The starting design is a nanobody that meets its target, a phage XkdN-like protein from Bacillota, with all three CDR loops and part of its framework.

Target sequence: MSLTAFLKENVPNPFDEVNFVVSERFRDENGDPVAWKLRAMNPEKSLLSSDNAMCIDKKGNADFKVSAYYKNIVVNSVVFPNLYDKSLQDSYNVMSPDDLLNVMLNSREFNRLLKKCQEINGLDKDFDILKDEVKN

Starting nanobody: QVQLQESGGGLVQAGGSLRLSCAGSGRTSSILLMAWFRQAPGKEREFVSSIIWALGDTVYRDSVKGRFTIARDNAANAVYLQMNSLKPEDTAVYYCAAILNDNDPWYWGQGTQVTVSS

Predicted structure:
Amino acid sequence: MSLTAFLKENVPNPFDEVNFVVSERFRDENGDPVAWKLRAMNPEKSLLSSDNAMCIDKKGNADFKVSAYYKNIVVNSVVFPNLYDKSLQDSYNVMSPDDLLNVMLNSREFNRLLKKCQEINGLDKDFDILKDEVKN
Amino acid sequence: QVQLQESGGGLVQAGGSLRLSCAGSGRTSSILLMAWFRQAPGKEREFVSSIIWALGDTVYRDSVKGRFTIARDNAANAVYLQMNSLKPEDTAVYYCAAILNDNDPWYWGQGTQVTVSS
Repeated sequence: MSLTAFLKENVPNPFDEVNFVVSERFRDENGDPVAWKLRAMNPEKSLLSSDNAMCIDKKGNADFKVSAYYKNIVVNSVVFPNLYDKSLQDSYNVMSPDDLLNVMLNSREFNRLLKKCQEINGLDKDFDILKDEVKN
Repeated sequence: QVQLQESGGGLVQAGGSLRLSCAGSGRTSSILLMAWFRQAPGKEREFVSSIIWALGDTVYRDSVKGRFTIARDNAANAVYLQMNSLKPEDTAVYYCAAILNDNDPWYWGQGTQVTVSS
């Protein structure tokens, strides 16, 4: 069996950057909208996104914070602008990527970005209906 | 609205294996995450394992890591929990649970009894 099908040069990059205009409020010096650059998460980032959203108390009860999960997905999918950049965070008087998103984007803009991040990561696939086989 | 039905519970000797299954009905297209919890008599219900439905990312309680595996059963469109190397301490009612992408509260199944004898 040849490994040719799996060689990097023969396989499209699964982490290619995707350009997406989140909001026309972000413009360059020519007045043109600047696209954000997004990339699908690798397995480590994907696992961390869910791990960091799972909250387990001392009694073993668990809550999964859906809003935190979605923020983690967005933070881990955005390549540009660099949400960790200190100058960018300072310009909004925040100290984290999560807080930056809260002040840079209104709810509509964030939801557009979130939807795109879900799409590139495969989270937008409909869950197939679990069918109970009818057994007579 | 989602209804969950567990199956596969039973009696097994320590060191043995069981597979639990959970089938969902209703608005299953909105499921973000499926999970298993368990409750032993006189104890609080505790988290066991979860899986992000679309991505397959899993989380496990430390005490079951390496022994239990949660997975989507593509052939049956169900979630299962493979439990290996069972211990008497694993004796509990096991509940399937789900979180939908539009709210935080867990939806719960009816539970299935797992009993591990010495």

Numbering runs sequentially along each chain, rather than by an antibody scheme. The structures and binding effects here are all computed, so they are plausible estimates and not measurements.

The binder's L33, I52 and I99 gather around target F64, while its framework F47 covers target M54, I56 and A62. In CDR2, W53 rests on target F127 and D57 hydrogen-bonds to target S46. In CDR3, W106 hydrogen-bonds to the backbone of target A62. Every swap is made in the binder, on the baseline, meaning the best design so far.

## Positions 33 and 106

Q: What happens with L to F at position 33 and W to L at position 106?

A: The pair is predicted to diminish binding sharply, and no reliable pose emerges. In the baseline, L33 touches target F64 and W106 bonds to the target A62 backbone. Leucine lacks tryptophan's ring NH, while phenylalanine needs more room than leucine, so either swap could be responsible.

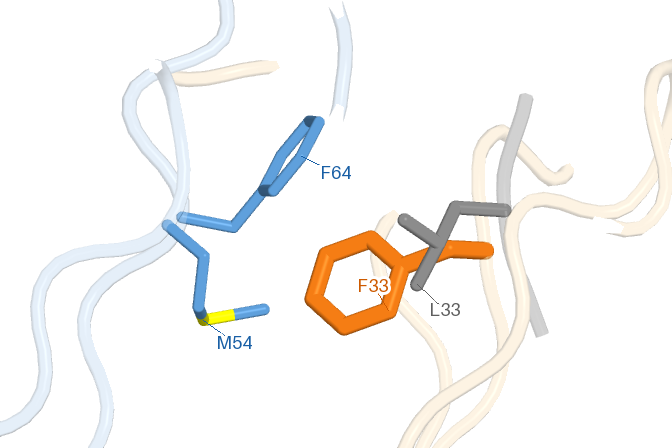
L to F at position 33 near target M54 and F64, with the old side chain gray, the new one orange and target residues blue. These views use one predicted model apiece and draw its polar contacts as dashes; the text goes by what most predictions agree on, which may be fewer bonds.

## Positions 30 and 99

Q: How about S to A at position 30 with I to V at position 99?

A: Computed binding goes up, and this design becomes the baseline. Neither residue at position 30 makes lasting contact. The smaller V99 still touches target F64, and the binder's W106 now does too. Trimming position 99 may let the side chains settle together, though the swaps are not tested separately.

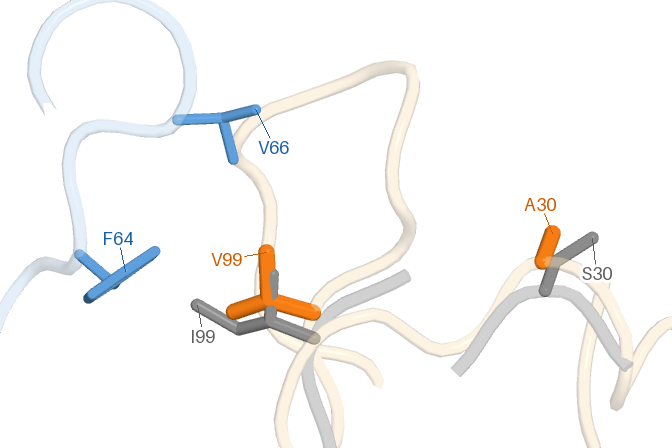
I to V at position 99 and S to A at position 30, with target F64 and V66.

## Positions 54 and 106

Q: What comes of A to W at position 54 and W to N at position 106?

A: The calculation strongly disfavors them and cannot place the binder with confidence. The small A54 sits against target L123, where tryptophan may not fit. Asparagine can donate a hydrogen bond, but probably cannot match W106's coverage of target M54, A62 and F64.

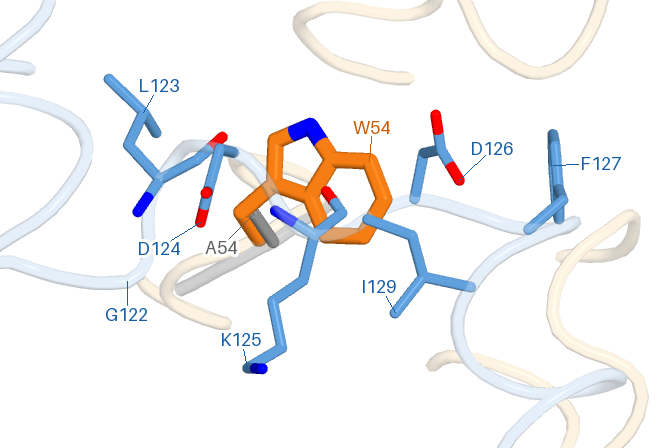
A to W at position 54, overlaid on the earlier pose, near target L123, K125 and F127.

## Position 100

Q: What does L to W at position 100 do?

A: It is predicted to be highly deleterious, leaving no dependable pose. The binder's L100 only grazes target V66, so its contacts do not explain the result.

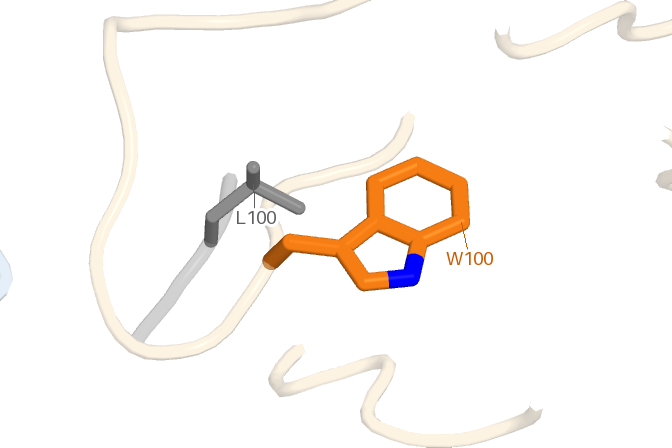
L to W at position 100, with no target residue near enough to draw.

## Positions 33 and 57

Q: And L to F at position 33 with D to N at position 57?

A: This design is predicted to bind far more weakly, with its placement uncertain. The baseline's D57 hydrogen-bonds to target S46 and lies against target L47. Asparagine keeps the shape but drops the charge. F33, replacing the leucine beside target F64, is an equally plausible cause.

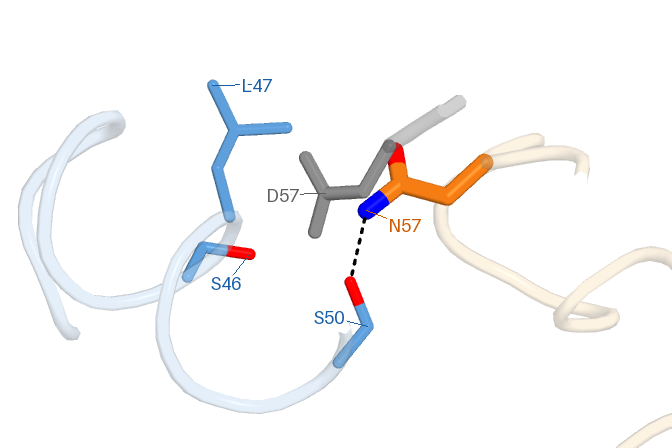
D to N at position 57, beside target S46, L47 and S50.

## Positions 29 and 57

Q: How do S to R at position 29 and D to G at position 57 fare?

A: Computed binding falls steeply. Where S29 simply touches target D126, R29 forms salt bridges with target D126 and D128. But G57 loses the hydrogen bond to target S46 and only brushes the helix, and the binder's E44 loses its salt bridge to target K59. The new charge pairs apparently cannot offset these losses.

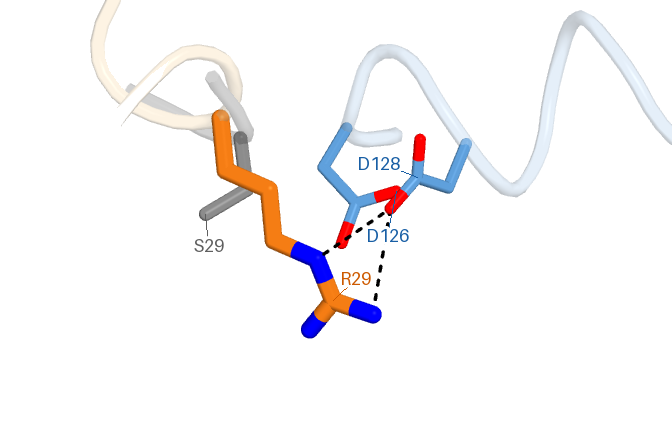
S to R at position 29, with target D126 and D128.

## Positions 31 and 100

Q: What about I to F at position 31 and L to I at position 100?

A: The calculation disfavors this pair. I31 rests on target F127, whereas F31 finds no stable contact, and the binder's W53 loses F127 too. Position 100 still just skims target V66. Although the binder's D102 gains backbone hydrogen bonds to target V66 and S67, uncovering F127 may cost more.

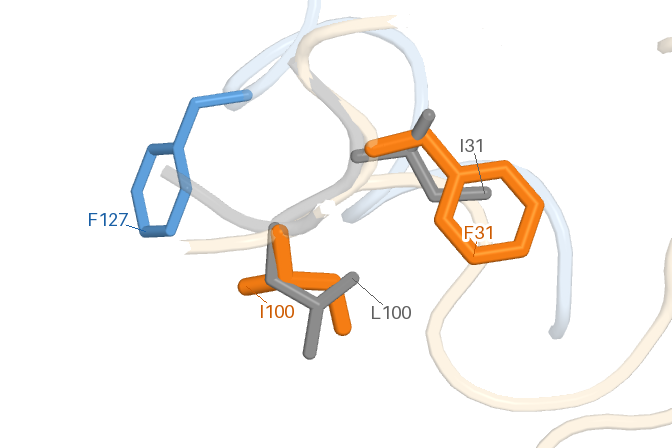
I to F at position 31 and L to I at position 100, with target F127.

## Positions 53 and 59

Q: What follows from W to I at position 53 and V to L at position 59?

A: Together they are predicted to boost binding, and both enter the baseline. I53 keeps tryptophan's contact with target F127, and the binder's M34 joins it. V59 hardly reaches target D51, but the longer L59 meets target M54. Better hydrophobic fit at either spot may outweigh some rearrangement in CDR3, where V99 leaves target F64.

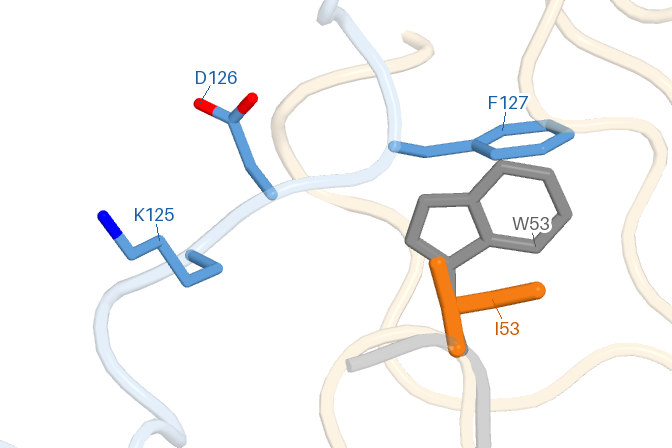
W to I at position 53, near target K125, D126 and F127.

## Positions 29 and 57 again

Q: What is the effect of S to Y at position 29 and D to I at position 57?

A: Much weaker binding is predicted. Y29 touches target D126, as serine does. I57 still lies against target S46 and L47 but cannot hydrogen-bond through its side chain, which suggests that filling this space is not enough.

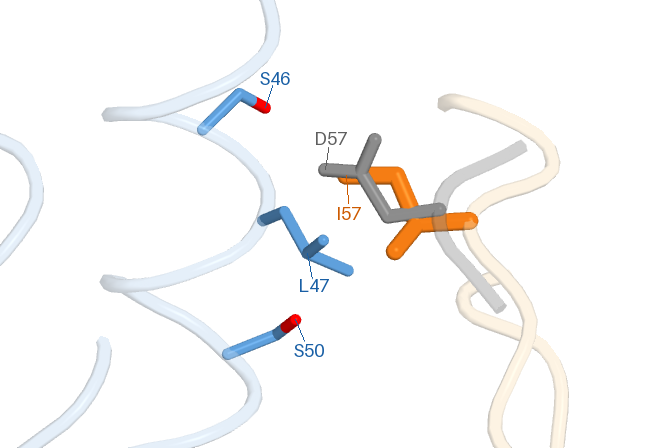
D to I at position 57, alongside target S46, L47 and S50.

## Position 52

Q: How does I to H at position 52 turn out?

A: It is predicted to diminish binding greatly, and no convincing pose remains. The binder's I52 nestles against target S50 and Y69. A flat, polar histidine is probably a poor match for a spot that suits a branched hydrocarbon.

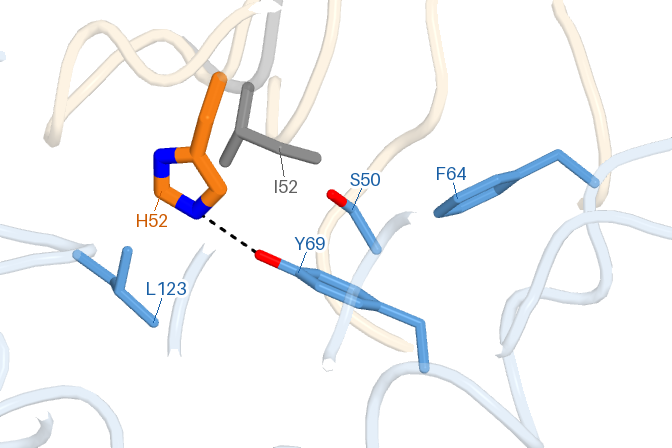
I to H at position 52, among target S50, F64, Y69 and L123.

## Position 106

Q: What happens with W to I at position 106?

A: Computed binding drops heavily, with no trustworthy pose. In this baseline W106 lies over target D63 and F64. The swap comes alone, so the loss belongs to this position, where hydrophobicity without a broad ring seems insufficient.

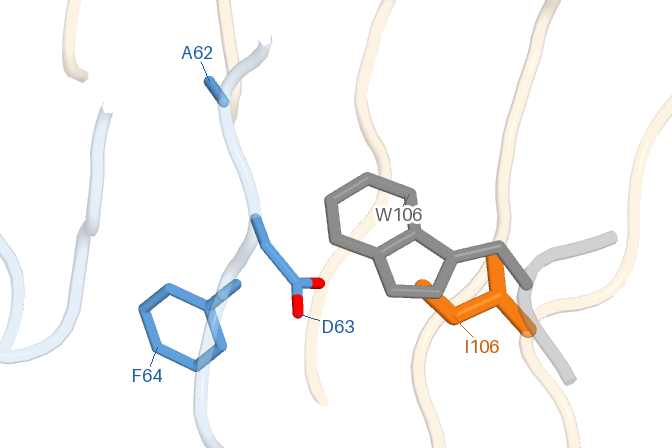
W to I at position 106, next to target A62, D63 and F64.

## Positions 33 and 102

Q: How about L to S at position 33 and D to L at position 102?

A: The pair is predicted to be very deleterious, and the pose is unresolved. Serine gives up the hydrophobic bulk that L33 offers target F64. Leucine cannot make D102's side-chain hydrogen bonds to target V66 and S67. Either change could matter.

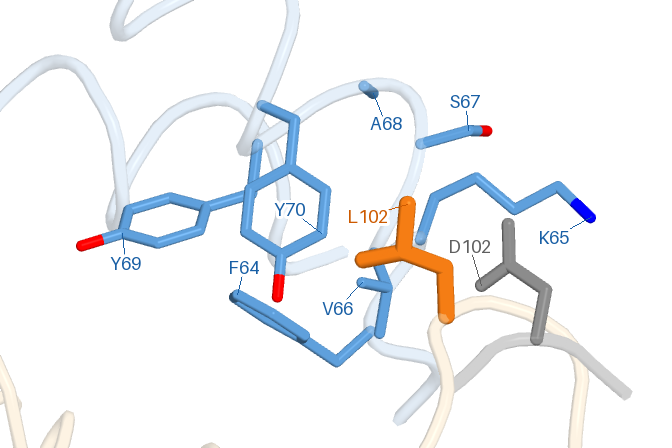
D to L at position 102, superimposed on the earlier pose, near target K65, V66 and S67.

## Positions 26 and 100

Q: What do G to S at position 26 and L to Y at position 100 bring?

A: They are predicted to be neutral, so the baseline stays. S26 brushes target D132, where glycine makes no steady contact, and Y100 only grazes target V66, like leucine. The pose shifts, with the binder gaining contact at target F64 and losing some at target F127. Position 100 can evidently hold a ring, so aromaticity alone does not explain the tryptophan result.

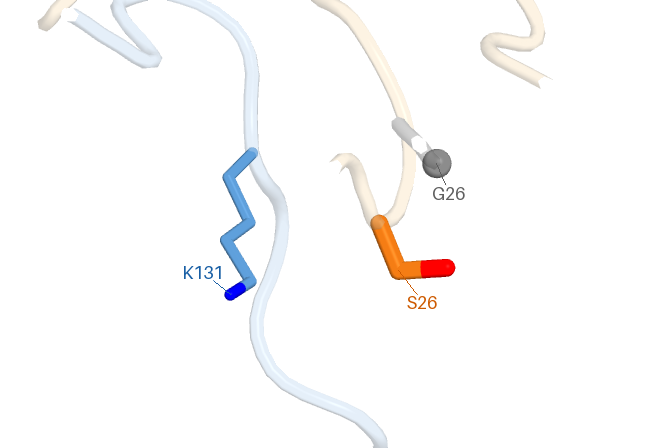
G to S at position 26, with target K131.

## Position 102

Q: What does D to Y at position 102 do?

A: The calculation disfavors it strongly and settles on no clear pose. The compact D102 hydrogen-bonds to the backbone of target V66 and S67, and tyrosine may be too bulky to sit so close.

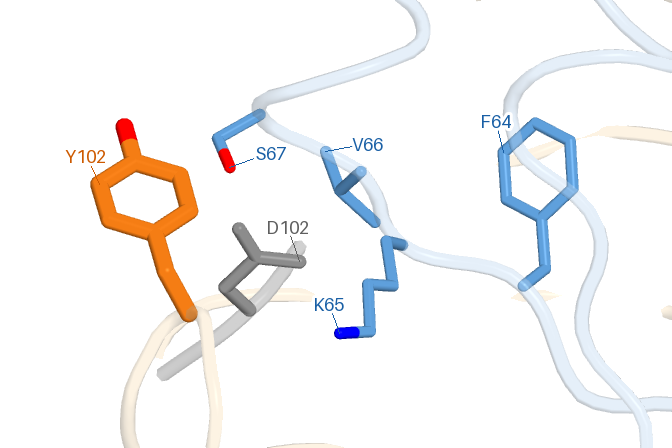
D to Y at position 102, near target F64, K65, V66 and S67.

## Positions 29 and 55

Q: And S to G at position 29 with L to F at position 55?

A: Computed binding goes down. F55 keeps leucine's contact with target L123 and adds target M41 and N121, but G29 loses target D126. The binder also lets go of target Y70 at L32 and target F127 at M34, so the local gain may come at a wider cost.

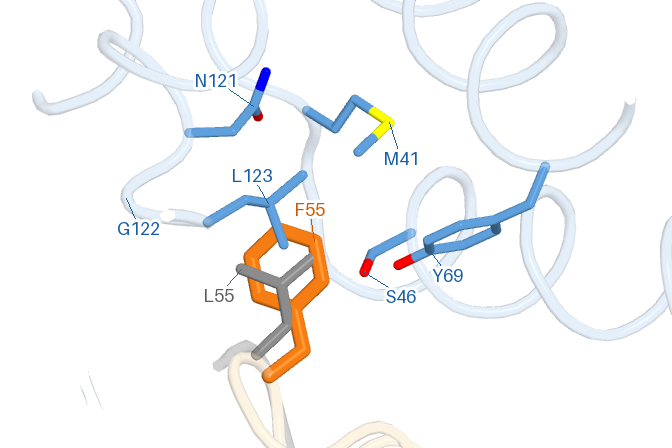
L to F at position 55, near target M41, N121 and L123.

## Position 53

Q: What comes of I to D at position 53?

A: The design is predicted to bind much more weakly. D53 leaves target F127 and scarcely reaches target L123, and the binder's M34 loses F127 as well. Both tryptophan and isoleucine cover that ring, so a hydrophobic partner appears to be needed.

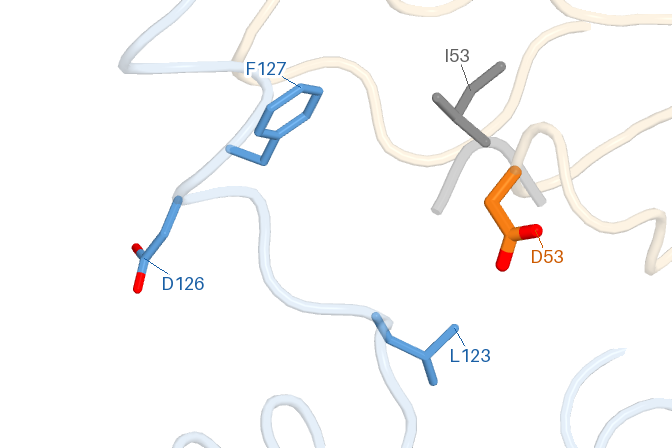
I to D at position 53, with target L123, D126 and F127.

## Positions 102 and 106

Q: How do D to N at position 102 and W to F at position 106 fare?

A: They are predicted to diminish binding. N102 loses aspartate's hydrogen bonds and barely meets target V66. F106 keeps tryptophan's contacts with target D63 and F64, consistent with a preference for a ring here, though its share of the decline is unknown.

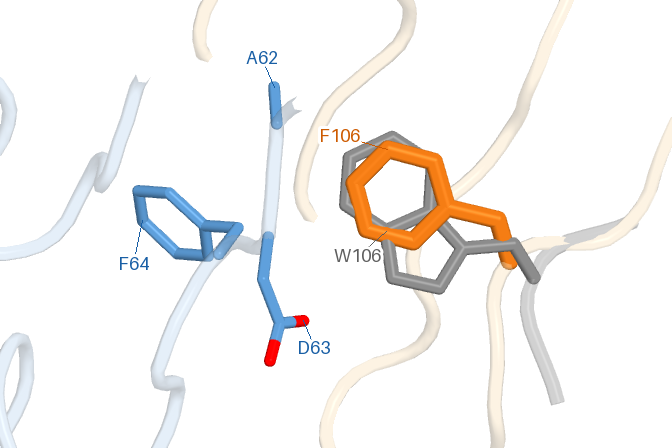
W to F at position 106, beside target A62, D63 and F64.

## Position 105

Q: What happens with P to E at position 105?

A: It is predicted to be beneficial and is kept. Neither residue holds a contact with the target, so the effect is probably indirect, with the loss of proline freeing CDR3. The binder's V99 returns to target F64, and its D104 touches target K65 and bonds to the target V66 backbone. D102 gives up its backbone bonds, so those are not indispensable.

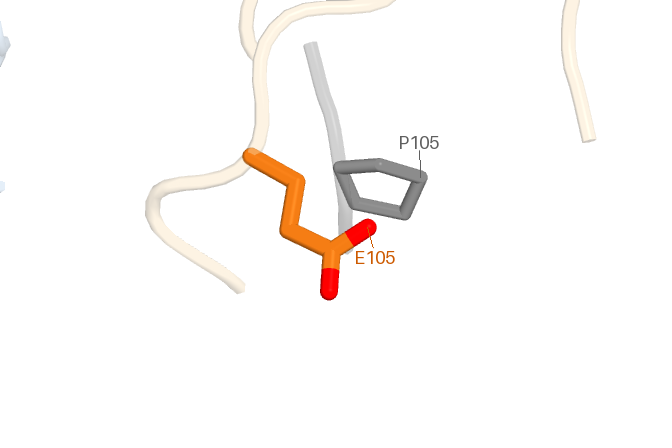
P to E at position 105, with no target residue close enough to show.

## The overall best

This last design is the best, with a confident modelled interface and far tighter predicted binding than the start. It carries S to A at position 30, W to I at position 53, V to L at position 59, I to V at position 99 and P to E at position 105.

Final nanobody: QVQLQESGGGLVQAGGSLRLSCAGSGRTSAILLMAWFRQAPGKEREFVSSIIIALGDTLYRDSVKGRFTIARDNAANAVYLQMNSLKPEDTAVYYCAAVLNDNDEWYWGQGTQVTVSS

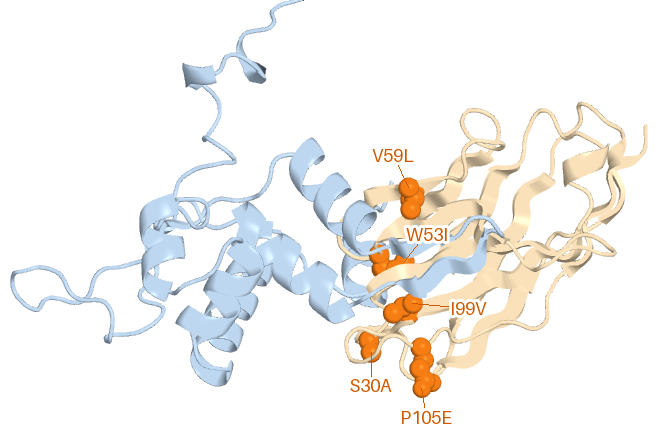
The final complex, with the target pale blue, the binder pale orange and side chains that differ from the start as orange spheres.

## What this target wants

The predictions favor hydrophobic cover on two patches. Around target M54, A62, F64 and Y69, the binder uses aliphatic L33, I52, L59 and V99 with aromatic F47 and W106. Around target L123 and F127, it uses I31, M34, I53, A54 and L55. The evidence is clearest for a hydrophobic side chain at 53, isoleucine over histidine at 52, and a broad ring at 106.

On the polar side, the calculations favor keeping the binder's D57 against target S46, although it is only ever swapped alongside another residue. They also favor an aspartate in CDR3 bonding to the target V66 backbone, and glutamate over proline at 105.

The predictions argue against aspartate at binder position 53, tryptophan at 100 and bulky side chains at 102. Paired swaps also suggest caution about changing L33 or enlarging I31, A54 or L55. A new contact is not reliably favored when the established patches or the bond to target S46 are lost along the way.